# A nanobody against a Myxococcales TfoX/Sxy family protein, mutant by mutant

The starting design was a 114-residue nanobody (VHH), modelled with all three CDR loops against a TfoX/Sxy family protein from a Myxococcales bacterium.

Target sequence: MAYDEKLAARIRKLLSASQLLGAQQVEEKRVMGKLAFMVNGSMCCSVSEDSLLIRVHPEEREALLSQPHVSAMQMGKRTMRGFVRIAPPAYRSVAALRQWLERGINAGAK

Starting nanobody: QVQLVESGGGLVQAEGSLRLSCLVSGDFSSSFVLGWYRQAPGKQREFVARIFFSDVTSYADSVRGRFTISKDNSKKTLYLQMGSLQPEDTAVYYCRLTFIRAYWGQGTQVTVSS

Structure prediction before any mutation:
Amino acid sequence: MAYDEKLAARIRKLLSASQLLGAQQVEEKRVMGKLAFMVNGSMCCSVSEDSLLIRVHPEEREALLSQPHVSAMQMGKRTMRGFVRIAPPAYRSVAALRQWLERGINAGAK
Amino acid sequence: QVQLVESGGGLVQAEGSLRLSCLVSGDFSSSFVLGWYRQAPGKQREFVARIFFSDVTSYADSVRGRFTISKDNSKKTLYLQMGSLQPEDTAVYYCRLTFIRAYWGQGTQVTVSS
Repeated sequence: MAYDEKLAARIRKLLSASQLLGAQQVEEKRVMGKLAFMVNGSMCCSVSEDSLLIRVHPEEREALLSQPHVSAMQMGKRTMRGFVRIAPPAYRSVAALRQWLERGINAGAK
Repeated sequence: QVQLVESGGGLVQAEGSLRLSCLVSGDFSSSFVLGWYRQAPGKQREFVARIFFSDVTSYADSVRGRFTISKDNSKKTLYLQMGSLQPEDTAVYYCRLTFIRAYWGQGTQVTVSS
């Protein structure tokens, strides 16, 4: 039915406490039962029922996909090459989640 | 607060080698993207090399195979090993750090004589 509300709350807490964002605008958008977090108009991550979608630099996509609990994002037959899917073990700790969020924000910056 | 200080520039003969260093001071994160850019007289600043937090590297076509970017997180230092230098590599070389915004060093001059 929805997205993981506990993960969304963790992300909200981390983004609201982040000095790295400064005065940047953070918005949440609900899209197709998922919750997208937008930073300055760019989606940095999206929360689904059982995973977290993170924006990545295309140049490091393959290296990230080689890590455990990181996989390609598919939409039907399309591969969403600007993003990777992260399973819960990869973001269980606060530190791990923060690092993934920072990567997504940086990949969407400009 | 982040400062970048380049060093290692100078005059070198064609086909020679040079290693540039960039010391990062202030707040440092493994999430930073680090890179080198250069600007020759009368030209726009151009990309040379980049290293991501995952240690993936990327190079401009003009330097691929001749230059190697690397970093040492314990020393907060970014490196550019330049080999097979040619006169067209003559430029001011800038260290760049990106996290949400870009930070630039003051630059170091590299001059390659024929």

The structures and outcomes were computed rather than measured, so every effect on binding is a prediction. Residues are numbered sequentially along each chain, not by an antibody scheme.

CDR2 faced an acidic patch: Phe52 lay against the target's His57, Glu59 and Glu60, Arg50 and Ser58 made polar contacts with Glu59, and Ser54 and Val56 met Glu60. Nearby, binder Phe53 rested on target Arg103. In CDR1, Ser31 hydrogen-bonded to target Glu102. In CDR3, Phe99 and Ile100 together covered the target's Leu20, Leu21, Gln24, Glu102, Ile105 and Asn106.

Each mutant was compared with the parent sequence, meaning the best design up to that point. All mutations were in the binder.

## 1. Ser29 to Asn and Phe52 to Val

Changing Ser29 to Asn and Phe52 to Val was predicted to be severely damaging, and neither mutation was kept. Ser29 had only grazed target Glu102, whereas Phe52 had spanned target His57, Glu59 and Glu60. Losing the ring seemed the likelier cause, but the mutant could not be placed reliably on the target.

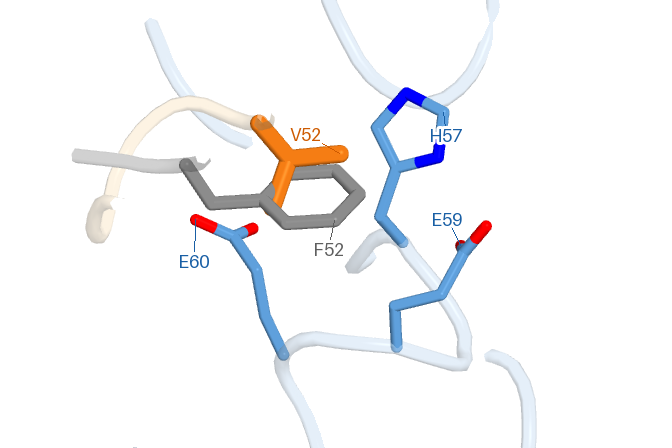
Phe52 to Val beside target His57, Glu59 and Glu60, with the old side chain gray, the new one orange and target residues blue. In every panel, a dashed line is a polar contact in that particular model; some don't hold up in repeat predictions, and the text doesn't count them.

## 2. Ser54 to Asn and Ile100 to Thr

Ser54 to Asn with Ile100 to Thr was predicted to be tolerated, leaving the parent sequence in place. Asn54 touched target Glu60 without serine's hydrogen bond, and Thr100 retained target Gln24 but lost Leu21 and Ile105. New packing elsewhere, including binder Phe99 against Ile105, may have compensated.

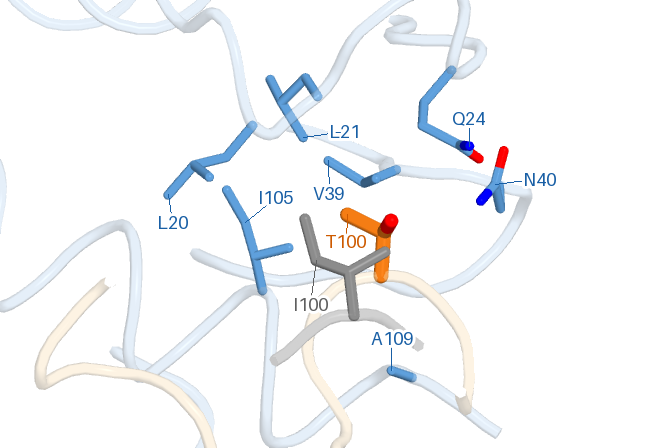
Ile100 to Thr near target Leu21, Gln24 and Ile105.

## 3. Ile100 to Leu

The Ile100 to Leu mutant performed about like the parent sequence in silico and was not adopted. Leucine stayed against target Leu21 and Ile105 while exchanging Gln24 for Leu20, apparently an even trade on this largely hydrophobic surface.

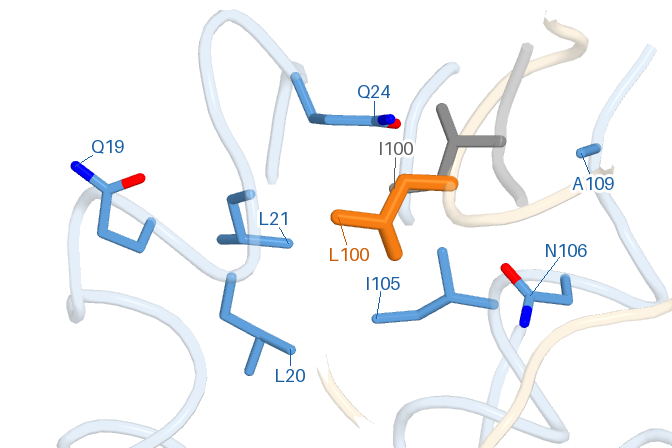
Ile100 to Leu among target Leu20, Leu21, Gln24 and Ile105.

## 4. Phe52 to Asn

With Phe52 to Asn alone, the nanobody was predicted to bind far worse, and the mutation was dropped. No dependable binding geometry emerged. A small polar amide probably could not replace the broad surface that the ring had laid across target His57, Glu59 and Glu60.

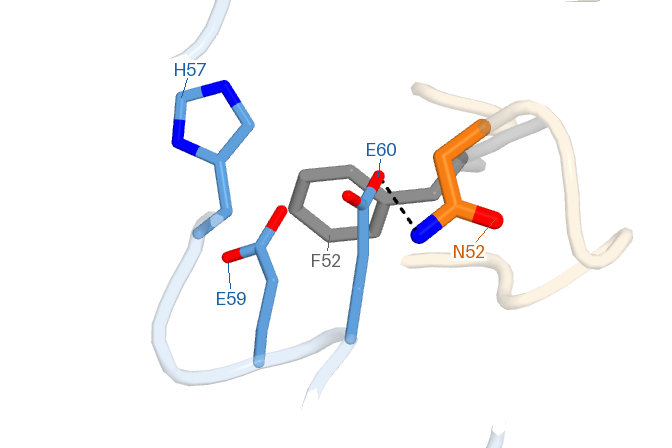
Phe52 to Asn beside target His57, Glu59 and Glu60.

## 5. Val33 to Ser and Phe99 to Arg

The mutant combining Val33 to Ser and Phe99 to Arg underperformed in silico and was set aside. Phe99 had contacted target Leu20, Glu102 and Asn106, while Val33 had only brushed the target. A charge beside Leu20 may have been unfavorable, but the mutant's placement was uncertain and neither mutation was tested alone.

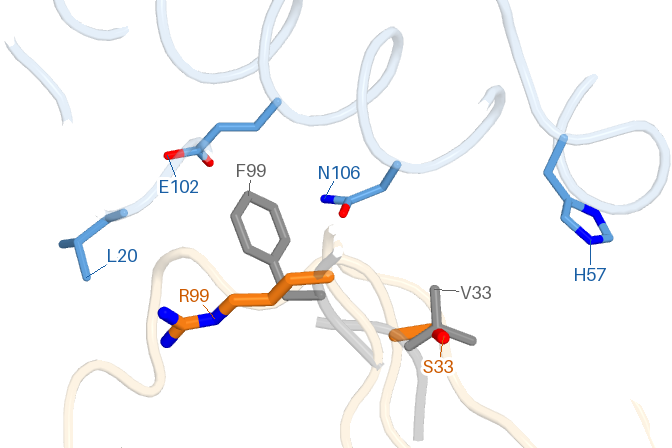
Phe99 to Arg and Val33 to Ser with target Leu20, His57, Glu102 and Asn106.

## 6. Phe52 to Asn and Phe53 to Arg

Pairing Phe52 to Asn with Phe53 to Arg was predicted to be damaging, so the parent sequence stood. The rings that had met the acidic patch and target Arg103 were both gone, and modelling gave no convincing complex. Asn52 had been harmful by itself, so the loss could not be pinned on Arg53.

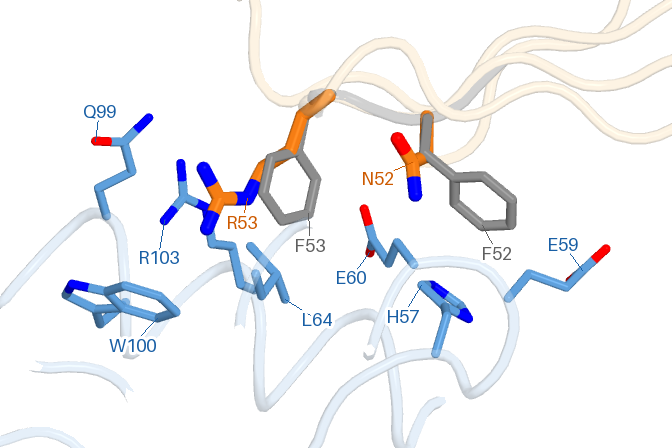
Phe52 to Asn and Phe53 to Arg, laid onto the parent's pose near target His57, Glu59, Glu60 and Arg103.

## 7. Arg96 to Lys

Arg96 to Lys was predicted to be neutral and was not retained. Neither side chain engaged the target consistently, and the positive charge was conserved, which plausibly explained the lack of effect.

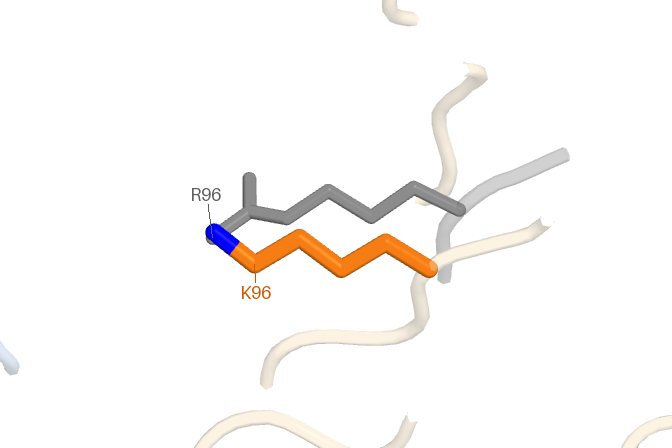
Arg96 to Lys, with no target residue close enough to draw.

## 8. Ser29 to His and Ile100 to Leu

Together, Ser29 to His and Ile100 to Leu were predicted to be advantageous, and this mutant became the parent sequence. Leu100 nestled against target Leu20, Glu102 and Ile105, and its backbone hydrogen-bonded to Gln24 and Asn106. Binder Thr98 also reached Asn106, although Phe53, Ser54 and Val56 lost contacts.

Leu100 alone had made no difference, so the gain presumably needed His29, by itself or in combination. The contacts did not show how, since histidine still only skimmed target Glu102.

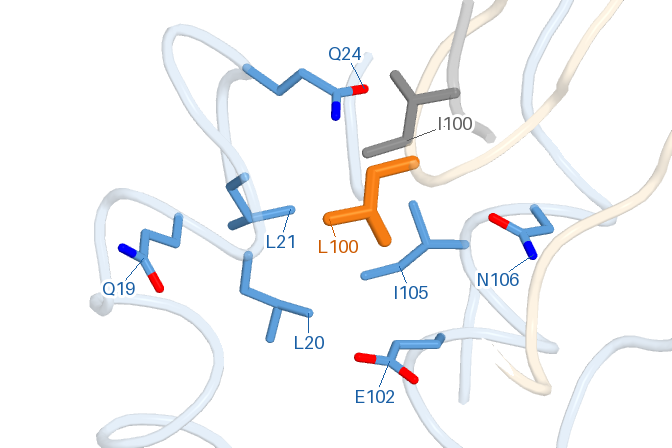
Ile100 to Leu among target Leu20, Gln24, Glu102, Ile105 and Asn106.

## 9. Ser31 to Pro

The Ser31 to Pro mutant was predicted to bind better and was carried forward. Proline gave up serine's hydrogen bond to target Glu102, but lay against both Glu102 and Arg103 and preserved the backbone bond to Asn106. Binder His29 now hydrogen-bonded to Glu102 instead. The ring probably fitted the face of this target helix, and it may also have steadied CDR1 by restricting the backbone.

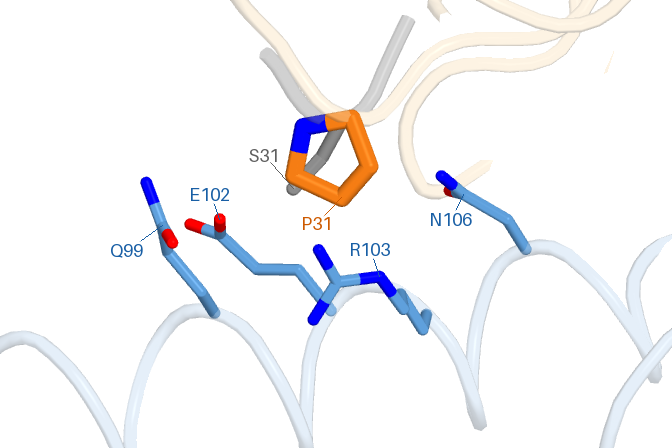
Ser31 to Pro against target Gln99, Glu102, Arg103 and Asn106.

## 10. Ser30 to Arg and Ser58 to Trp

Introducing Ser30 to Arg and Ser58 to Trp gave a mutant predicted to bind worse, and it was discarded. Arg30 formed a salt bridge with target Glu102 and bonded to the backbone of Gln19 and Leu20, while Trp58 lost serine's hydrogen bond to target Glu59. The nanobody shifted, and its His29, Thr98 and Leu100 each lost an interaction. The attractive new contacts apparently did not repay that disruption.

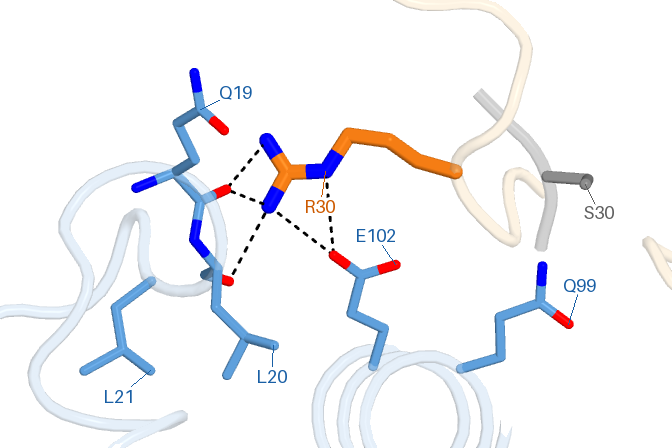
Ser30 to Arg near target Gln19, Leu20 and Glu102.

## 11. Phe53 to Thr and Arg96 to Lys

Phe53 to Thr plus Arg96 to Lys outperformed the parent sequence in silico and replaced it. Position 53 had no stable target contact before or after. Arg96 had by now reached the backbone of target Ala109 and Lys110, and lysine bonded only to the latter. These contacts did not explain the gain, and Lys96 had been tested alone only in a different background.

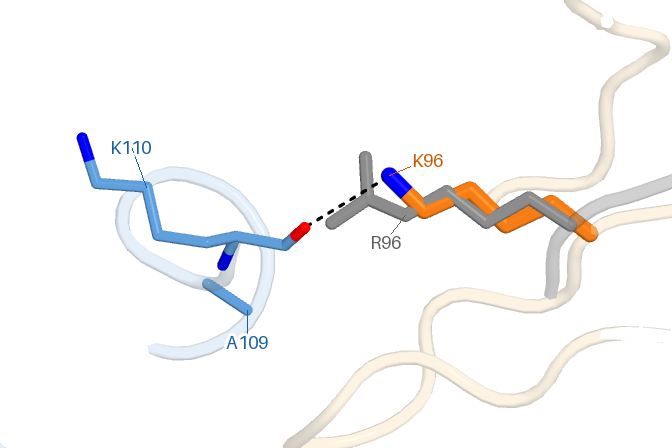
Arg96 to Lys beside target Ala109 and Lys110.

## 12. Pro31 to Ser

Reverting Pro31 to Ser was predicted to be strongly damaging, so proline stayed. Serine recovered its hydrogen bond to target Glu102 but lost the packing against Gln99 and Arg103. As in mutant 9, a close fit along this helix seemed to be worth more than that bond.

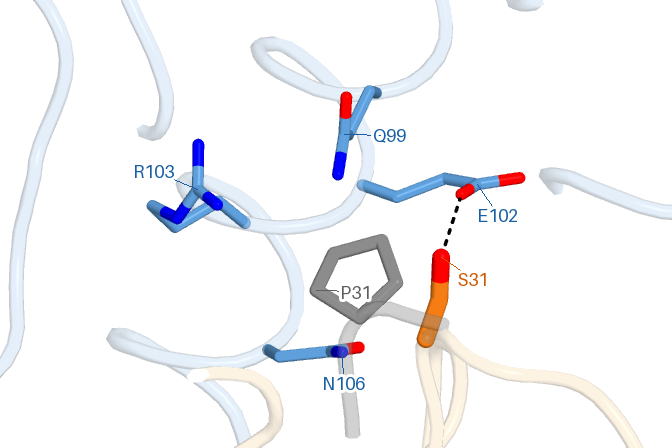
Pro31 to Ser against target Gln99, Glu102, Arg103 and Asn106.

## 13. Ala102 to Gln

Mutating the binder's Ala102 to Gln was predicted to be tolerated, without displacing the parent sequence. The longer side chain reached target Lys110 and hydrogen-bonded to the Ala109 backbone. Binder Lys96 meanwhile lost its bond to Lys110, perhaps cancelling the benefit.

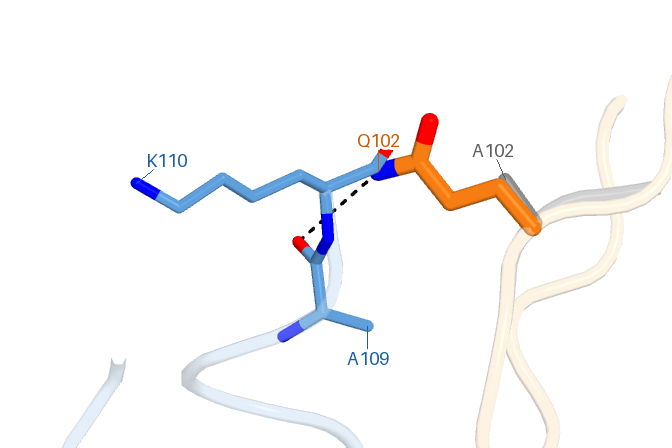
Ala102 to Gln beside target Ala109 and Lys110.

## 14. Pro31 to Asp and Thr98 to Gln

The mutant carrying Pro31 to Asp and Thr98 to Gln underperformed badly in silico and was rejected. Asp31 gained a salt bridge to target Arg103 but sat near the like charge of Glu60. Gln98 replaced threonine's packing against target Asn106 with a backbone hydrogen bond. Repulsion and the loss of proline were plausible causes, though Gln98 could have contributed.

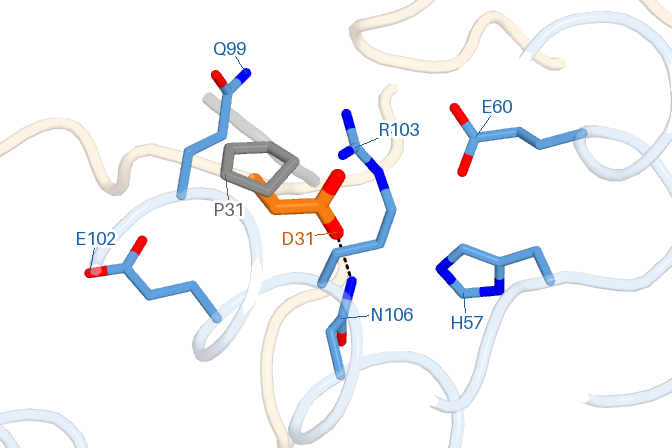
Pro31 to Asp among target Glu60, Glu102, Arg103 and Asn106.

## 15. Arg50 to Asn and Ser58 to His

With Arg50 to Asn and Ser58 to His, the design was predicted to bind much worse, and both mutations were dropped. They removed the side chains that had held target Glu59 by a salt bridge and a hydrogen bond. Leaving that carboxylate without its partners was a likely cost, although the mutant had no trustworthy docked structure to confirm it.

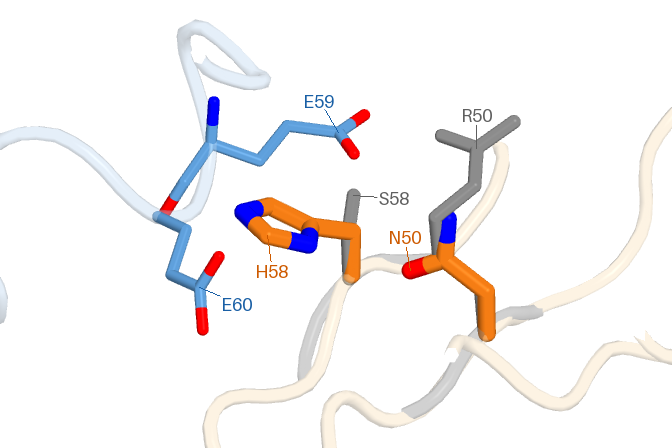
Arg50 to Asn and Ser58 to His, laid onto the parent's pose beside target Glu59 and Glu60.

## 16. Leu100 to Ile and Arg101 to Trp

Leu100 to Ile combined with Arg101 to Trp was predicted to be highly damaging and was not kept. Ile100 retained target Leu20 and Gln24 but lost Glu102, Ile105 and the backbone bond to Asn106. Trp101 settled against target Ala23 and Gln24. Since isoleucine and leucine had earlier been interchangeable, the bulky tryptophan may have disturbed the loop, but it was not tested separately.

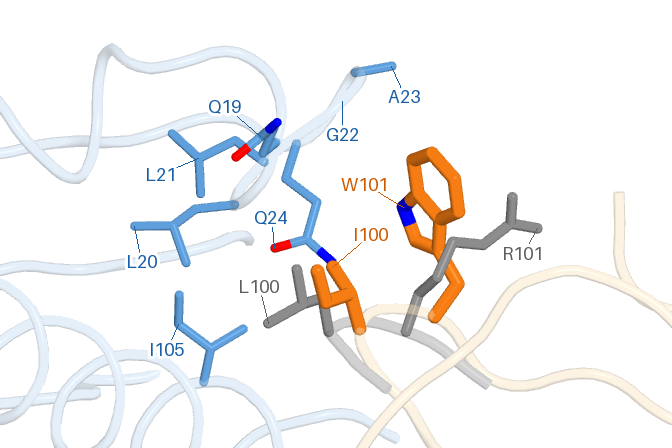
Leu100 to Ile and Arg101 to Trp near target Leu20, Ala23, Gln24 and Ile105.

## 17. Val33 to Ile and Leu100 to Thr

Val33 to Ile with Leu100 to Thr was predicted to bind about as well as the parent sequence, which was retained. Ile33 remained at the margin of the interface. Thr100 still met target Leu20 and Ile105 and kept the backbone bonds to Gln24 and Asn106, suggesting that loop placement mattered more than leucine itself.

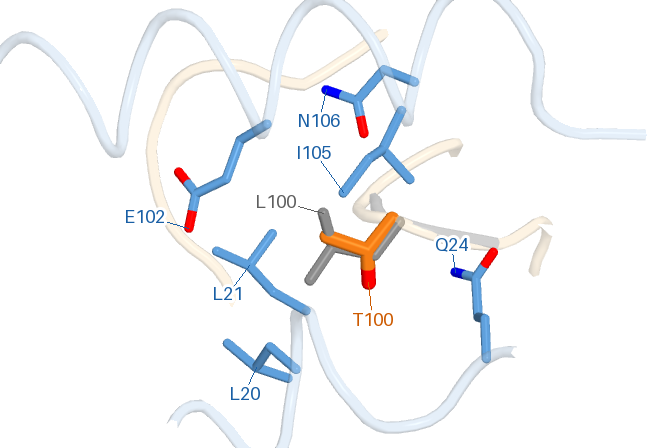
Leu100 to Thr among target Leu20, Gln24, Ile105 and Asn106.

## 18. Phe52 to Tyr

The Phe52 to Tyr mutant greatly underperformed in silico and was discarded. Tyrosine hydrogen-bonded to target Glu60, but left His57 and Glu59 for Glu102, Arg103 and Asn106 as the nanobody moved. Binder Leu100 also lost its backbone bond to target Gln24. The original arrangement apparently could not accommodate even an added hydroxyl.

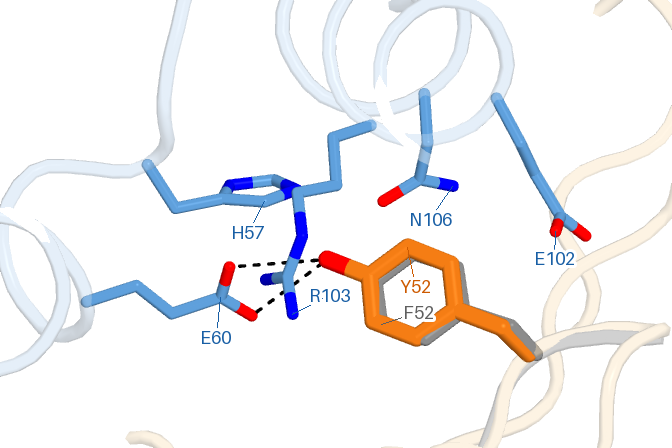
Phe52 to Tyr, with the old binder laid onto the new pose, near target His57, Glu60, Glu102, Arg103 and Asn106.

## 19. Phe52 to Leu and Arg101 to Asp

Changing Phe52 to Leu and Arg101 to Asp was predicted to be very damaging, leaving the parent sequence unchanged. Leu52 reached target His57 and Glu60 but not Glu59. Asp101 lay against target Gln24, whereas arginine had lightly touched Ala109. The result fitted a need for phenylalanine at position 52, although the charge reversal could also have mattered.

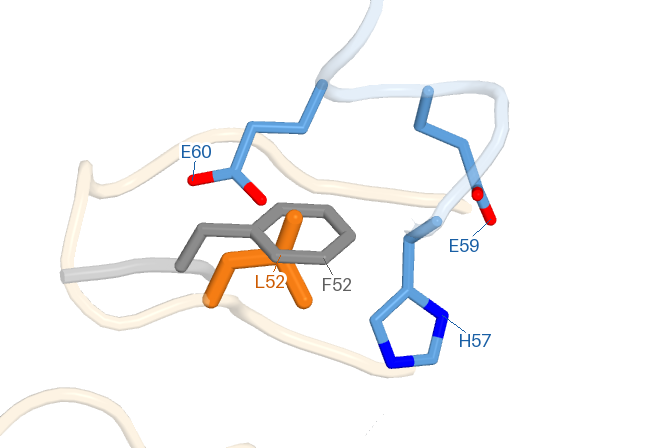
Phe52 to Leu beside target His57, Glu59 and Glu60.

## The resulting design

The best design was mutant 11, which was predicted to bind far better than the start and had a confidently modelled interface. It carried Ser29 to His, Ser31 to Pro, Phe53 to Thr, Arg96 to Lys and Ile100 to Leu.

Final nanobody: QVQLVESGGGLVQAEGSLRLSCLVSGDFHSPFVLGWYRQAPGKQREFVARIFTSDVTSYADSVRGRFTISKDNSKKTLYLQMGSLQPEDTAVYYCKLTFLRAYWGQGTQVTVSS

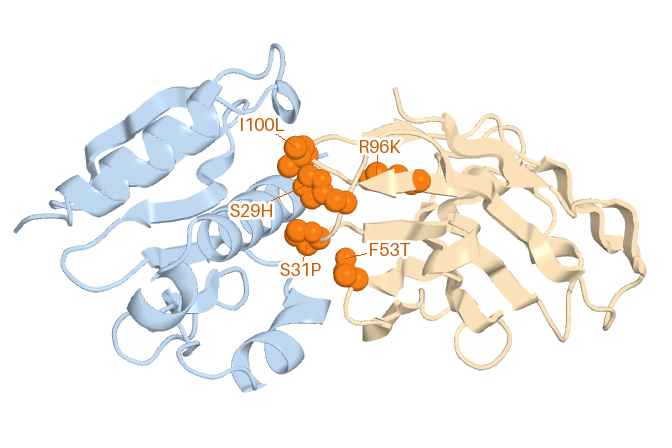
The whole final complex, with the target pale blue, the binder pale orange and side chains that differ from the start as orange spheres.

## What this target wants from a binder

At the target's His57, Glu59 and Glu60, the predictions favored phenylalanine at binder position 52, supported by a positive charge at 50 and a small hydrogen-bonding residue at 58, though the latter two were never varied alone. Along the target helix bearing Glu102 and Arg103, they favored binder Pro31, with His29 supplying a hydrogen bond.

In CDR3, the favored arrangement put Phe99 against target Leu20 and a medium-sized residue at 100, leucine or apparently threonine, with its backbone bonded to target Gln24 and Asn106. Binder positions 53, 54, 96 and 102 appeared more permissive.

The predictions argued against replacing binder Phe52 or Pro31 and against stripping target Glu59 of its partners. Less certainly, because the mutations came in pairs, they disfavored bulky additions at binder positions 30 and 58 and the replacement of Phe99 or Arg101. Mutants that gained a hydrogen bond or salt bridge while shifting the whole nanobody were predicted to bind worse.